The starting design was an antibody Fv modelled against an IS66 Orf2 like protein from Chitinophaga, with its long CDR-H3 lying along one of the target's strands. All structures and outcomes here come from computation, so they are plausible predictions that no experiment has checked.

Target: MLSLAGYNFYLYTHHTDMRMGINGLSAIVRNMMDQDPLNRGVSYLFFNGRRTQVKMLAFEGDGHALYHKRLAQGTFGTPVYD

Starting design: VH: QVQLVQSGAEVKKPGSSVKVSCKASGGTSSIPAISWVRQAPGQGLEWMGWIFSLIGKTNYAQKFQGRVIITADESSNTAYMELNSLKSEDTAVYYCAKQAVEKPDGVIIIGNFILDIWGQGTMVTVSS VL: DIVLTQTPLSLPVSLGDQASISCRSSQSLVDSDGNTDLHWYLQKPGQSPKLLIYKVSNRASGVPDRFSGSGSGTDFTLKISRVEAEDLGVYFCSQSDQRLRATFGAGTKLELK

This is the structural model for those sequences.
């Protein structure tokens, strides 16, 4: 079971293909987000273009865990920038 | 800009519960993270917990684990903090505060604990 | 949990003085990305806290340039170059670690002599 207690969240602002698994998302973390996918205590968040799905990637020290949620109705909100 | 408006002051008896609301206004579509911080009279600030409202994920300070429940209602842009089994030492002003959205440039850091906008505070008095 | 120790607890000043407030952490606050999540808040009498400085040295929107933050590792300082009446109140440092847990220092009360 993925535990997100105590994790910081880094949100990738471009839409992401939800067919991507751990390796593909790790490549985004490294290459597009300029972050370390092995960074403990960080969960990386990825949304599809319709914002109906989210994936969260976290390194737990012994491996990566991937959480995937699809909304039955509605969409995830978009953060407001000022 | 974003404003956080909290529910009014409450007087409670020991053993009861309180639920404080925090409504975001100012035309934003969502606020991804809300923290709750309390301040007993004449004392400093004490962080209680946090909700990442986009996914409903919470994290609580160990002192409050088992007594605090933080929730959010996306449709009304309102967060709630419920504190159960109240004691006289829970008498405090309870604040909600919005975490800053630090950068839009490909990466947004949510759990940075940069609390850029605070509610007005809600006085909760617990007395017999 | 990480402990933040503020000194002094009370800082009497005259208007126009320079003021300096220390925050010391029980552990290094530099995270694995090289960031330091050490922030400063001002709580004026009868008001909610307001963000003053974030990530050691960045002034929040609307904060005058007479406020500056510095430090690294475990030792951090907030300076006010010329204290004005609206600067009076309690200053808190805060930190967050990778567990999304925050702690505050006990506060430093900036007050008139």
């Amino acid at each position: 079971m993925l535990s997100l207690a105590g994790y910081n969240f880094y949100l990738y602002t471009h839409h992401t293909d939800m067919r991507m698994g751990i390796n593909g998302l790790s490549a985004i973390v490294r290459n597009m987000m300029d972050q370390d996918p092995l960074n403990r205590g960080v969960s990386y968040l990825f949304f599809n273009g319709r914002r109906t799905q989210v994936k969260m990637l976290a390194f737990e020290g012994d491996g990566h865990a991937l959480y995937h949620k699809r909304l039955a109705q509605g969409t995830f909100g978009t953060p407001v920038y000022d | 800009q974003v404003q956080l408006v909290q529910s009014g002051a409450e007087v409670k008896k020991p053993g009861s519960s309180v639920k404080v609301s925090c409504k975001a206004s100012g035309g934003t579509s969502s606020i991804p993270a809300i923290s709750w911080v309390r301040q007993a009279p004449g004392q400093g600030l004490e962080w209680m917990g946090w909700i990442f409202s986009l996914i409903g994920k919470t994290n609580y300070a160990q002192k409050f684990q088992g007594r605090v429940i933080i929730t959010a209602d996306e449709s009304s842009n309102t967060a709630y903090m419920e504190l159960n089994s109240l004691k006289s030492e829970d008498t405090a002003v309870y604040y909600c505060a919005k975490q800053a959205v630090e950068k839009p440039d490909g990466v947004i850091i949510i759990g940075n604990f940069i609390l850029d906008i605070w509610g007005q505070g809600t006085m909760v008095t617990v007395s017999s | 949990d990480i402990v933040l120790t503020q000194t002094p607890l009370s800082l009497p000043v005259s208007l126009g003085d320079q003021a300096s407030i220390s925050c010391r952490s029980s552990q290094s606050l530099v995270d694995s990305d090289g960031n330091t999540d050490l922030h400063w808040y001002l709580q004026k009498p009868g008001q909610s806290p307001k963000l003053l400085i974030y990530k050691v040295s960045n002034r929040a929107s609307g904060v005058p340039d007479r406020f500056s933050g510095s430090g690294s590792g475990t030792d951090f300082t907030l300076k006010i170059s010329r204290v004005e009446a609206e600067d009076l109140g309690v200053y808190f440092c805060s930190q967050s670690d990778q567990r999304l847990r925050a702690t505050f220092g006990a506060g430093t009360k900036l007050e008139l002599k």

Numbering runs sequentially along each chain. Antibody residues are labelled VH or VL, and unlabelled residues belong to the target.

VH Gly106, VH Ile108 and VH Ile110 paired backbone to backbone with Thr13, Leu11 and Phe9 respectively, while VH Val107 and VH Ile109 rested against Tyr10. CDR-H2 brought VH Trp50 and VH Phe52 onto Phe9, and CDR-L3 met the stretch from Gly6 to Phe9.

Variant 1 changed VH leucine 54 to phenylalanine, VL aspartate 33 to glutamate and VL arginine 99 to tyrosine, and ranked worse than the start. Originally, VH Leu54 touched Gly77, VL Asp33 hydrogen-bonded to Tyr10 and Asn39, and VL Arg99 paired with the Gly6 backbone. A longer acid might misplace those hydrogen bonds, but the variant had no reliable pose to inspect. The start remained the parent, meaning the best design so far.

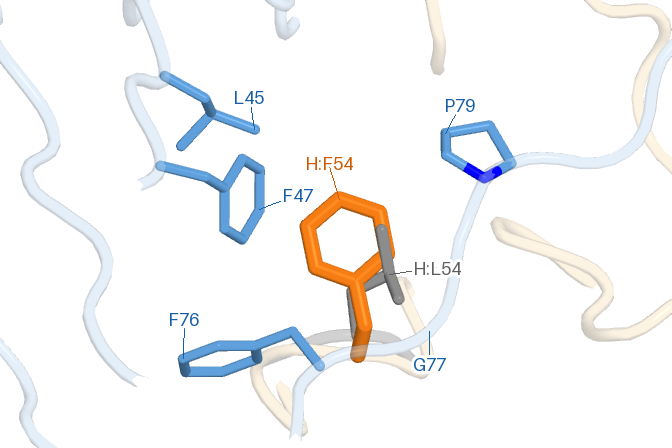
VH leucine 54 to phenylalanine near Phe47, Gly77 and Pro79, with the old side chain gray, the new one orange and target residues blue. The close-ups each come from a single predicted structure, whose polar contacts are dashed; the description keeps to bonds found in a majority of the models.

Variant 2, VH serine 30 to asparagine with VH isoleucine 55 to proline, was predicted to impair binding. The serine had only grazed Gly77 through Val80, whereas the isoleucine lay against Met56. Proline restricts the backbone and may have distorted CDR-H2, although the new geometry was uncertain.

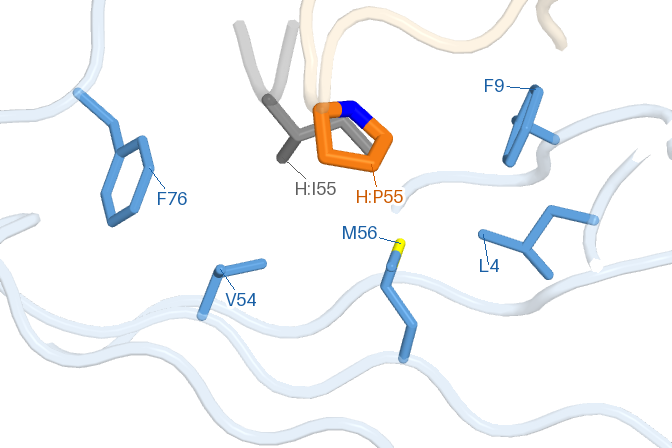
VH isoleucine 55 to proline, with Leu4, Phe9 and Met56.

Variant 3 combined VH glycine 106 to valine, VH isoleucine 108 to asparagine and VL aspartate 33 to asparagine. It was expected to reduce affinity. Both VH positions belonged to the paired strand, where the isoleucine nestled among Leu11, Thr13, Pro79 and Tyr81. A polar amide probably suits that largely hydrophobic patch poorly, but no dependable pose confirmed this.

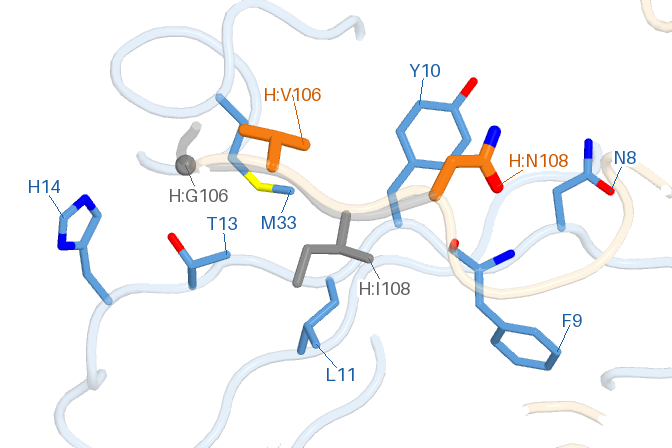
VH isoleucine 108 to asparagine and VH glycine 106 to valine, overlaid on the parent's pose beside Leu11, Thr13 and His14.

In variant 4, VH serine 30 to asparagine, VH lysine 103 to glycine and VH isoleucine 108 to tryptophan together ranked worse. The serine and lysine had been peripheral, the latter just brushing Tyr81. That makes the fit of tryptophan beside Leu11 a reasonable suspect, though the complex could not be placed with confidence.

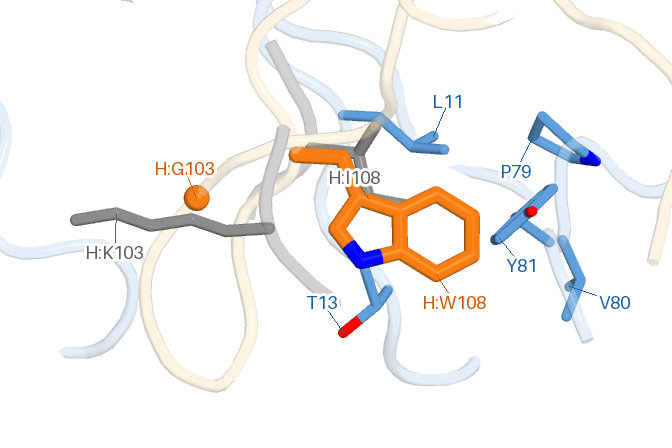
VH isoleucine 108 to tryptophan and VH lysine 103 to glycine, with Leu11, Pro79 and Tyr81.

Variant 5 changed VH valine 101 to arginine, VH glycine 106 to asparagine and VH asparagine 112 to leucine, and was predicted to improve binding. VH Asn106 kept glycine's backbone bonds to Thr13, while also contacting Tyr12 and hydrogen-bonding to the Met32 backbone. VH Arg101 gave up valine's contact with Pro79 and only skimmed Tyr81, and neither residue at VH 112 held a steady contact.

The pose shifted, bringing VH Leu54 onto Phe47 but taking VH Thr28 off Val80, and VH Trp50 and VH Phe52 off Phe9. The added amide is a plausible source of the gain, though it was not tested alone. This variant became the parent.

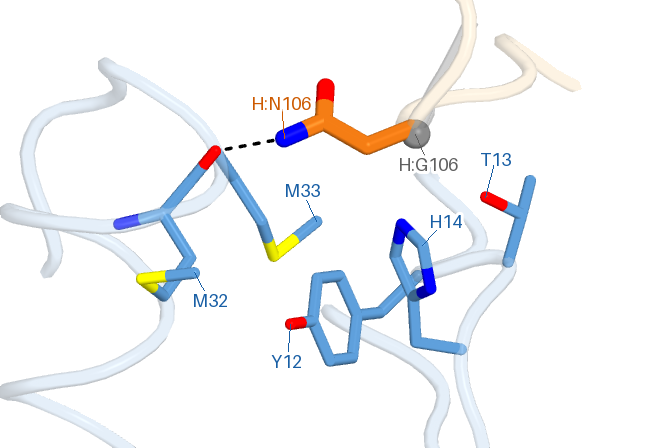
VH glycine 106 to asparagine, with Tyr12, Thr13 and Met32.

Variant 6 carried VH leucine 54 to phenylalanine, VH aspartate 105 to tyrosine and VH asparagine 106 to arginine, and ranked far worse. In the parent, the leucine sat against Phe47 and Pro79, the aspartate had a backbone hydrogen bond with Thr13, and the asparagine bridged Thr13 and Met32. Every replacement was larger, so crowding is possible, but no trustworthy pose emerged.

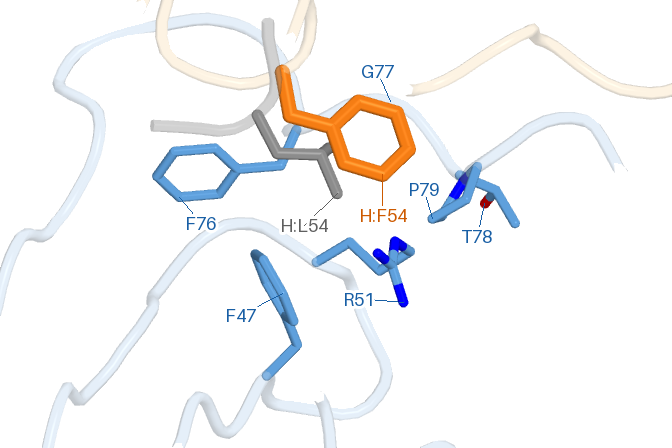
VH leucine 54 to phenylalanine, overlaid on the parent's pose near Phe47, Phe76 and Pro79.

With VH leucine 54 to isoleucine and VH isoleucine 108 to tyrosine, variant 7 ranked about level with the parent, which was retained. VH Ile54 kept Phe47 and exchanged Pro79 for Phe76 and Gly77. VH Tyr108 preserved the pairing and packing with Leu11 but lost Thr13, while VH Asn106 gained a hydrogen bond to His14. These trades may have cancelled out, and an aromatic ring could evidently fit at VH 108.

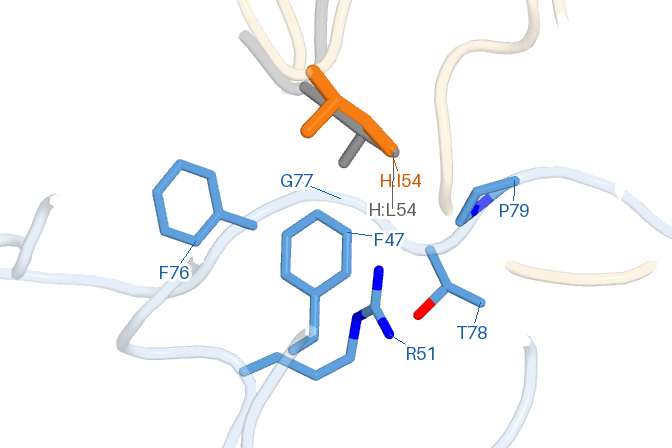
VH leucine 54 to isoleucine, with Phe47, Phe76 and Gly77.

Variant 8 introduced VH isoleucine 108 to leucine, VL aspartate 33 to tyrosine and VL arginine 99 to tyrosine, a set expected to reduce affinity sharply. The isoleucine had lain against Leu11 and Thr13, the aspartate had hydrogen-bonded to Tyr10, and the arginine had scarcely reached Gly6. With no reliable new pose, the contacts cannot identify the cause.

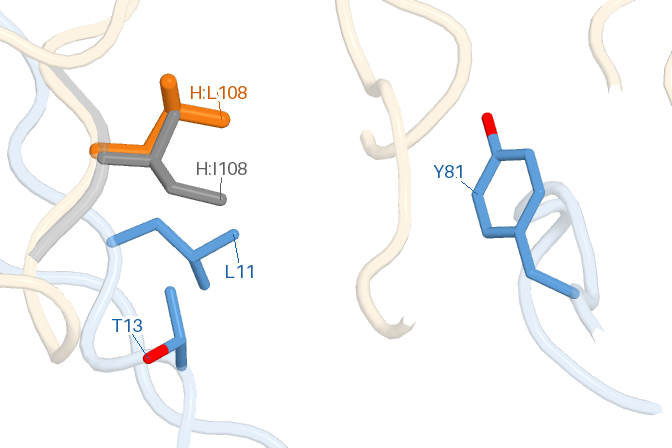
VH isoleucine 108 to leucine, with Leu11, Thr13 and Tyr81.

Variant 9 paired VH leucine 54 to asparagine with VH asparagine 106 to leucine and was predicted to impair binding severely. It put an amide where leucine had met the nonpolar Phe47 and Pro79, and a hydrocarbon where asparagine had bonded to the Met32 backbone. Either mismatch could be responsible, and the resulting arrangement was unclear.

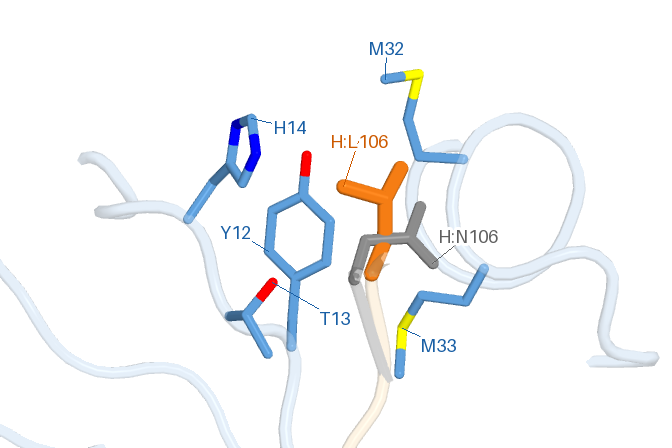
VH asparagine 106 to leucine, with Tyr12, His14 and Met32.

Changing VH glutamine 99 to methionine, VH isoleucine 109 to tyrosine and VL leucine 100 to histidine made variant 10 rank far worse. Of the replaced residues, only the isoleucine had a steady contact in the parent, with Tyr10. A ring there might disrupt the paired strand, but the variant lacked a convincing pose, and indirect effects remain possible.

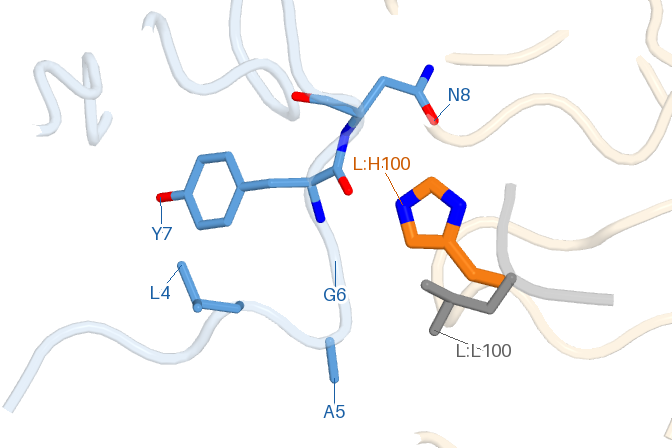
VL leucine 100 to histidine, with Leu4, Gly6 and Tyr7.

Variant 11, VH lysine 103 to glutamate with VH glycine 111 to arginine, was expected to enhance affinity. Neither old residue had consistently engaged the target. Now VH Arg111 hydrogen-bonded to Asn8, and VH Glu103 lightly touched Tyr81. As the pose moved, VH Phe52 regained Phe9, VH Ser29 met Val80 and VH Asn106 bonded to His14. VH Ile110 lost its packing against Phe9, and VL Asp33 its bond to Tyr10. Adding a polar partner for Asn8 may have helped, as may the repositioning. Both substitutions were carried forward.

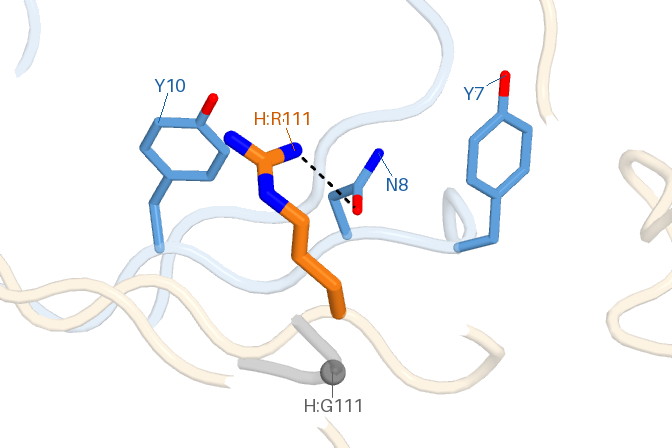
VH glycine 111 to arginine, with Tyr7, Asn8 and Tyr10.

Variant 12 changed VH isoleucine 31 to leucine, VL aspartate 33 to asparagine and VL serine 96 to proline, and ranked better. VL Pro96 settled against Tyr7, where serine had made no lasting contact. VL Asn33 lay against Arg40 and bonded to its backbone, as the parent's aspartate had. VH 31 still had no steady partner, and VH Ser29 left Val80. Proline stacks well on aromatic rings, which may explain the gain, although it was not isolated. All three substitutions entered the parent.

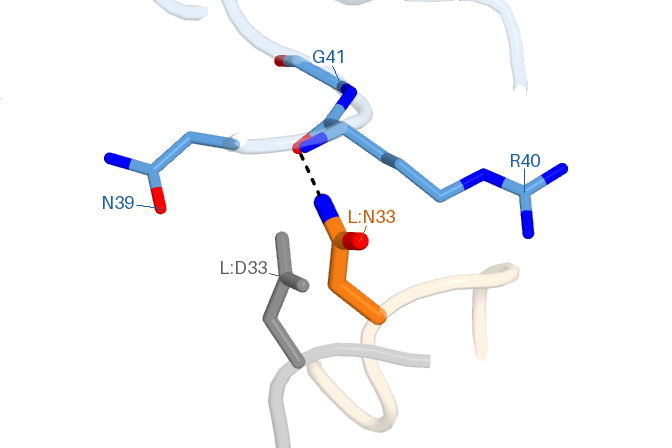
VL aspartate 33 to asparagine, with Asn39, Arg40 and Gly41.

In variant 13, VH lysine 57 to glycine and VH alanine 100 to methionine left predicted binding essentially unchanged. Neither position steadily touched the target before or after. Elsewhere VH Ser30 reached Thr78, VH Ile55 reached Phe9 and VH Arg101 reached Pro79, without evident benefit, so the parent stayed.

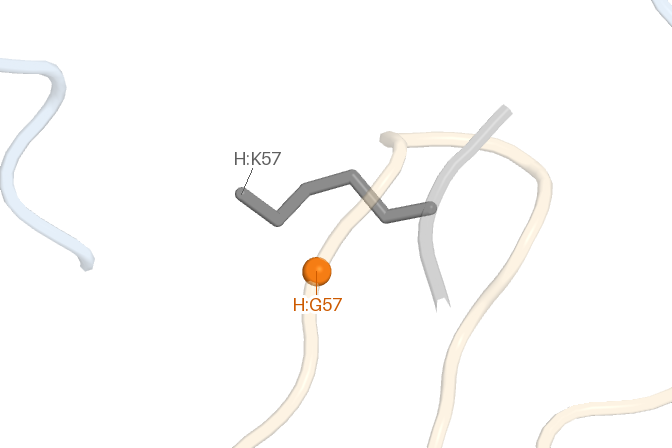
VH lysine 57 to glycine, with no target residue near enough to draw.

Variant 14 combined VH phenylalanine 52 to tryptophan, VH arginine 111 to threonine and VH leucine 112 to isoleucine. It was predicted to impair binding. The tryptophan kept Phe9 and added Leu45, and the threonine still bonded to Asn8. By now the parent's VH Leu112 paired with the Tyr7 backbone and packed against Tyr7 and Phe9. Isoleucine preserved all of this except the Tyr7 packing, so branching nearer the backbone may fit less well, though the other substitutions could also have contributed.

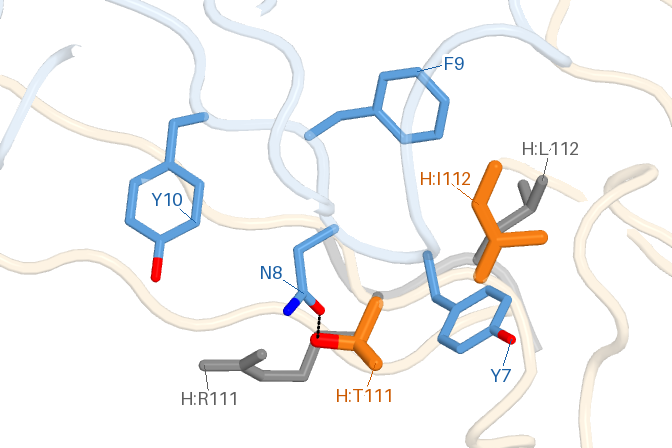
VH leucine 112 to isoleucine and VH arginine 111 to threonine, with Tyr7, Asn8 and Phe9.

Variant 15, VH isoleucine 110 to threonine plus VL asparagine 33 to tryptophan, ranked about the same and was not adopted. The threonine maintained the backbone pairing with Phe9, and the tryptophan stayed against Arg40 without asparagine's hydrogen bond. Both positions therefore seemed tolerant in this setting.

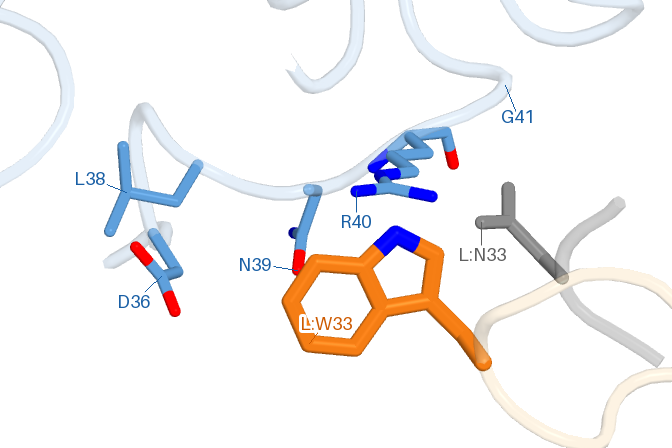
VL asparagine 33 to tryptophan, with Asn39, Arg40 and Gly41.

Variant 16 changed VH phenylalanine 52 to tyrosine, VH valine 107 to isoleucine and VH isoleucine 109 to valine, and was expected to reduce affinity greatly. Each position kept its partners: Phe9 for VH 52, Tyr10 and Met33 for VH 107, and Tyr10 for VH 109. VH Ile107 also reached Gln35 and VL Ser32 met Arg40, but VH Ile108 lost its packing against Leu11. The strand may be sensitive to small changes in shape, though the contacts do not explain so large a drop.

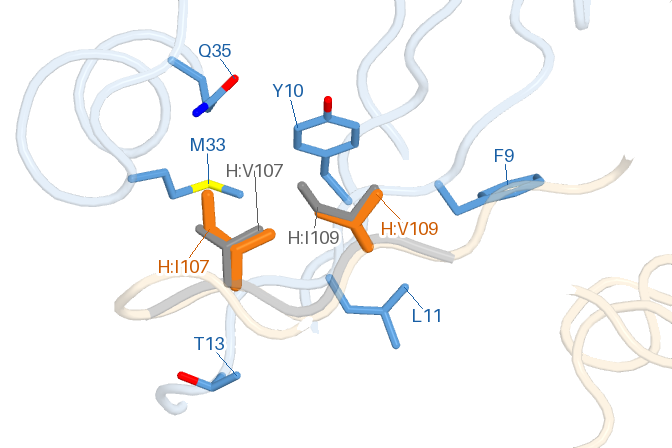
VH valine 107 to isoleucine and VH isoleucine 109 to valine, with Tyr10, Met33 and Gln35.

The best design overall was variant 12, which ranked far better than the start and had a confidently predicted interface. It carried VH Leu31, VH Arg101, VH Glu103, VH Asn106, VH Arg111, VH Leu112, VL Asn33 and VL Pro96.

Final design: VH: QVQLVQSGAEVKKPGSSVKVSCKASGGTSSLPAISWVRQAPGQGLEWMGWIFSLIGKTNYAQKFQGRVIITADESSNTAYMELNSLKSEDTAVYYCAKQAREEPDNVIIIRLFILDIWGQGTMVTVSS VL: DIVLTQTPLSLPVSLGDQASISCRSSQSLVDSNGNTDLHWYLQKPGQSPKLLIYKVSNRASGVPDRFSGSGSGTDFTLKISRVEAEDLGVYFCSQPDQRLRATFGAGTKLELK

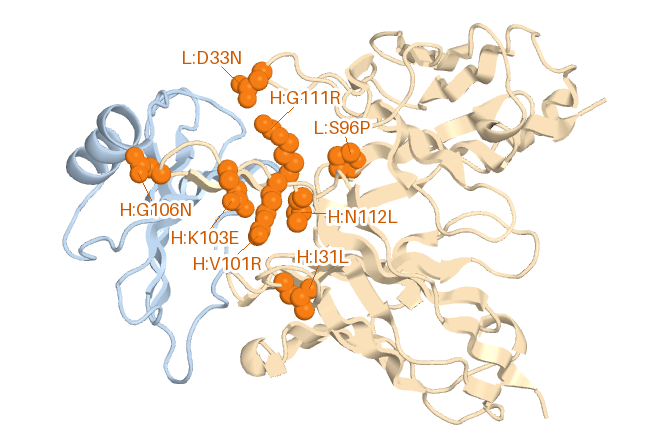
The whole final complex, with the target pale blue, the antibody pale orange and side chains that differ from the start as orange spheres.

Against this target, the predictions favor a CDR-H3 that pairs its backbone with Tyr7, Phe9, Leu11 and Thr13. They favor hydrogen-bonding side chains in place of its glycines: VH Asn106 for His14 and the Met32 backbone, and VH Arg111 for Asn8. Between these, aliphatic residues supply the packing, with VH Val107 and VH Ile109 on Tyr10 and VH Ile108 among Leu11, Pro79 and Tyr81. Around the strand, the preferred design sets nonpolar groups against target rings: VH Leu112 and VL Pro96 on Tyr7, VH Phe52 on Phe9, and VH Leu54 on Phe47.

VH 57, VH 110 and VL 33 appear more forgiving. The predictions argue against hydrophobic residues or arginine at VH 106, asparagine or phenylalanine at VH 54, proline at VH 55, asparagine or tryptophan at VH 108, and even conservative reshaping at VH 107, VH 109 and VH 112. Each of these warnings is an inference from substitutions made in combination.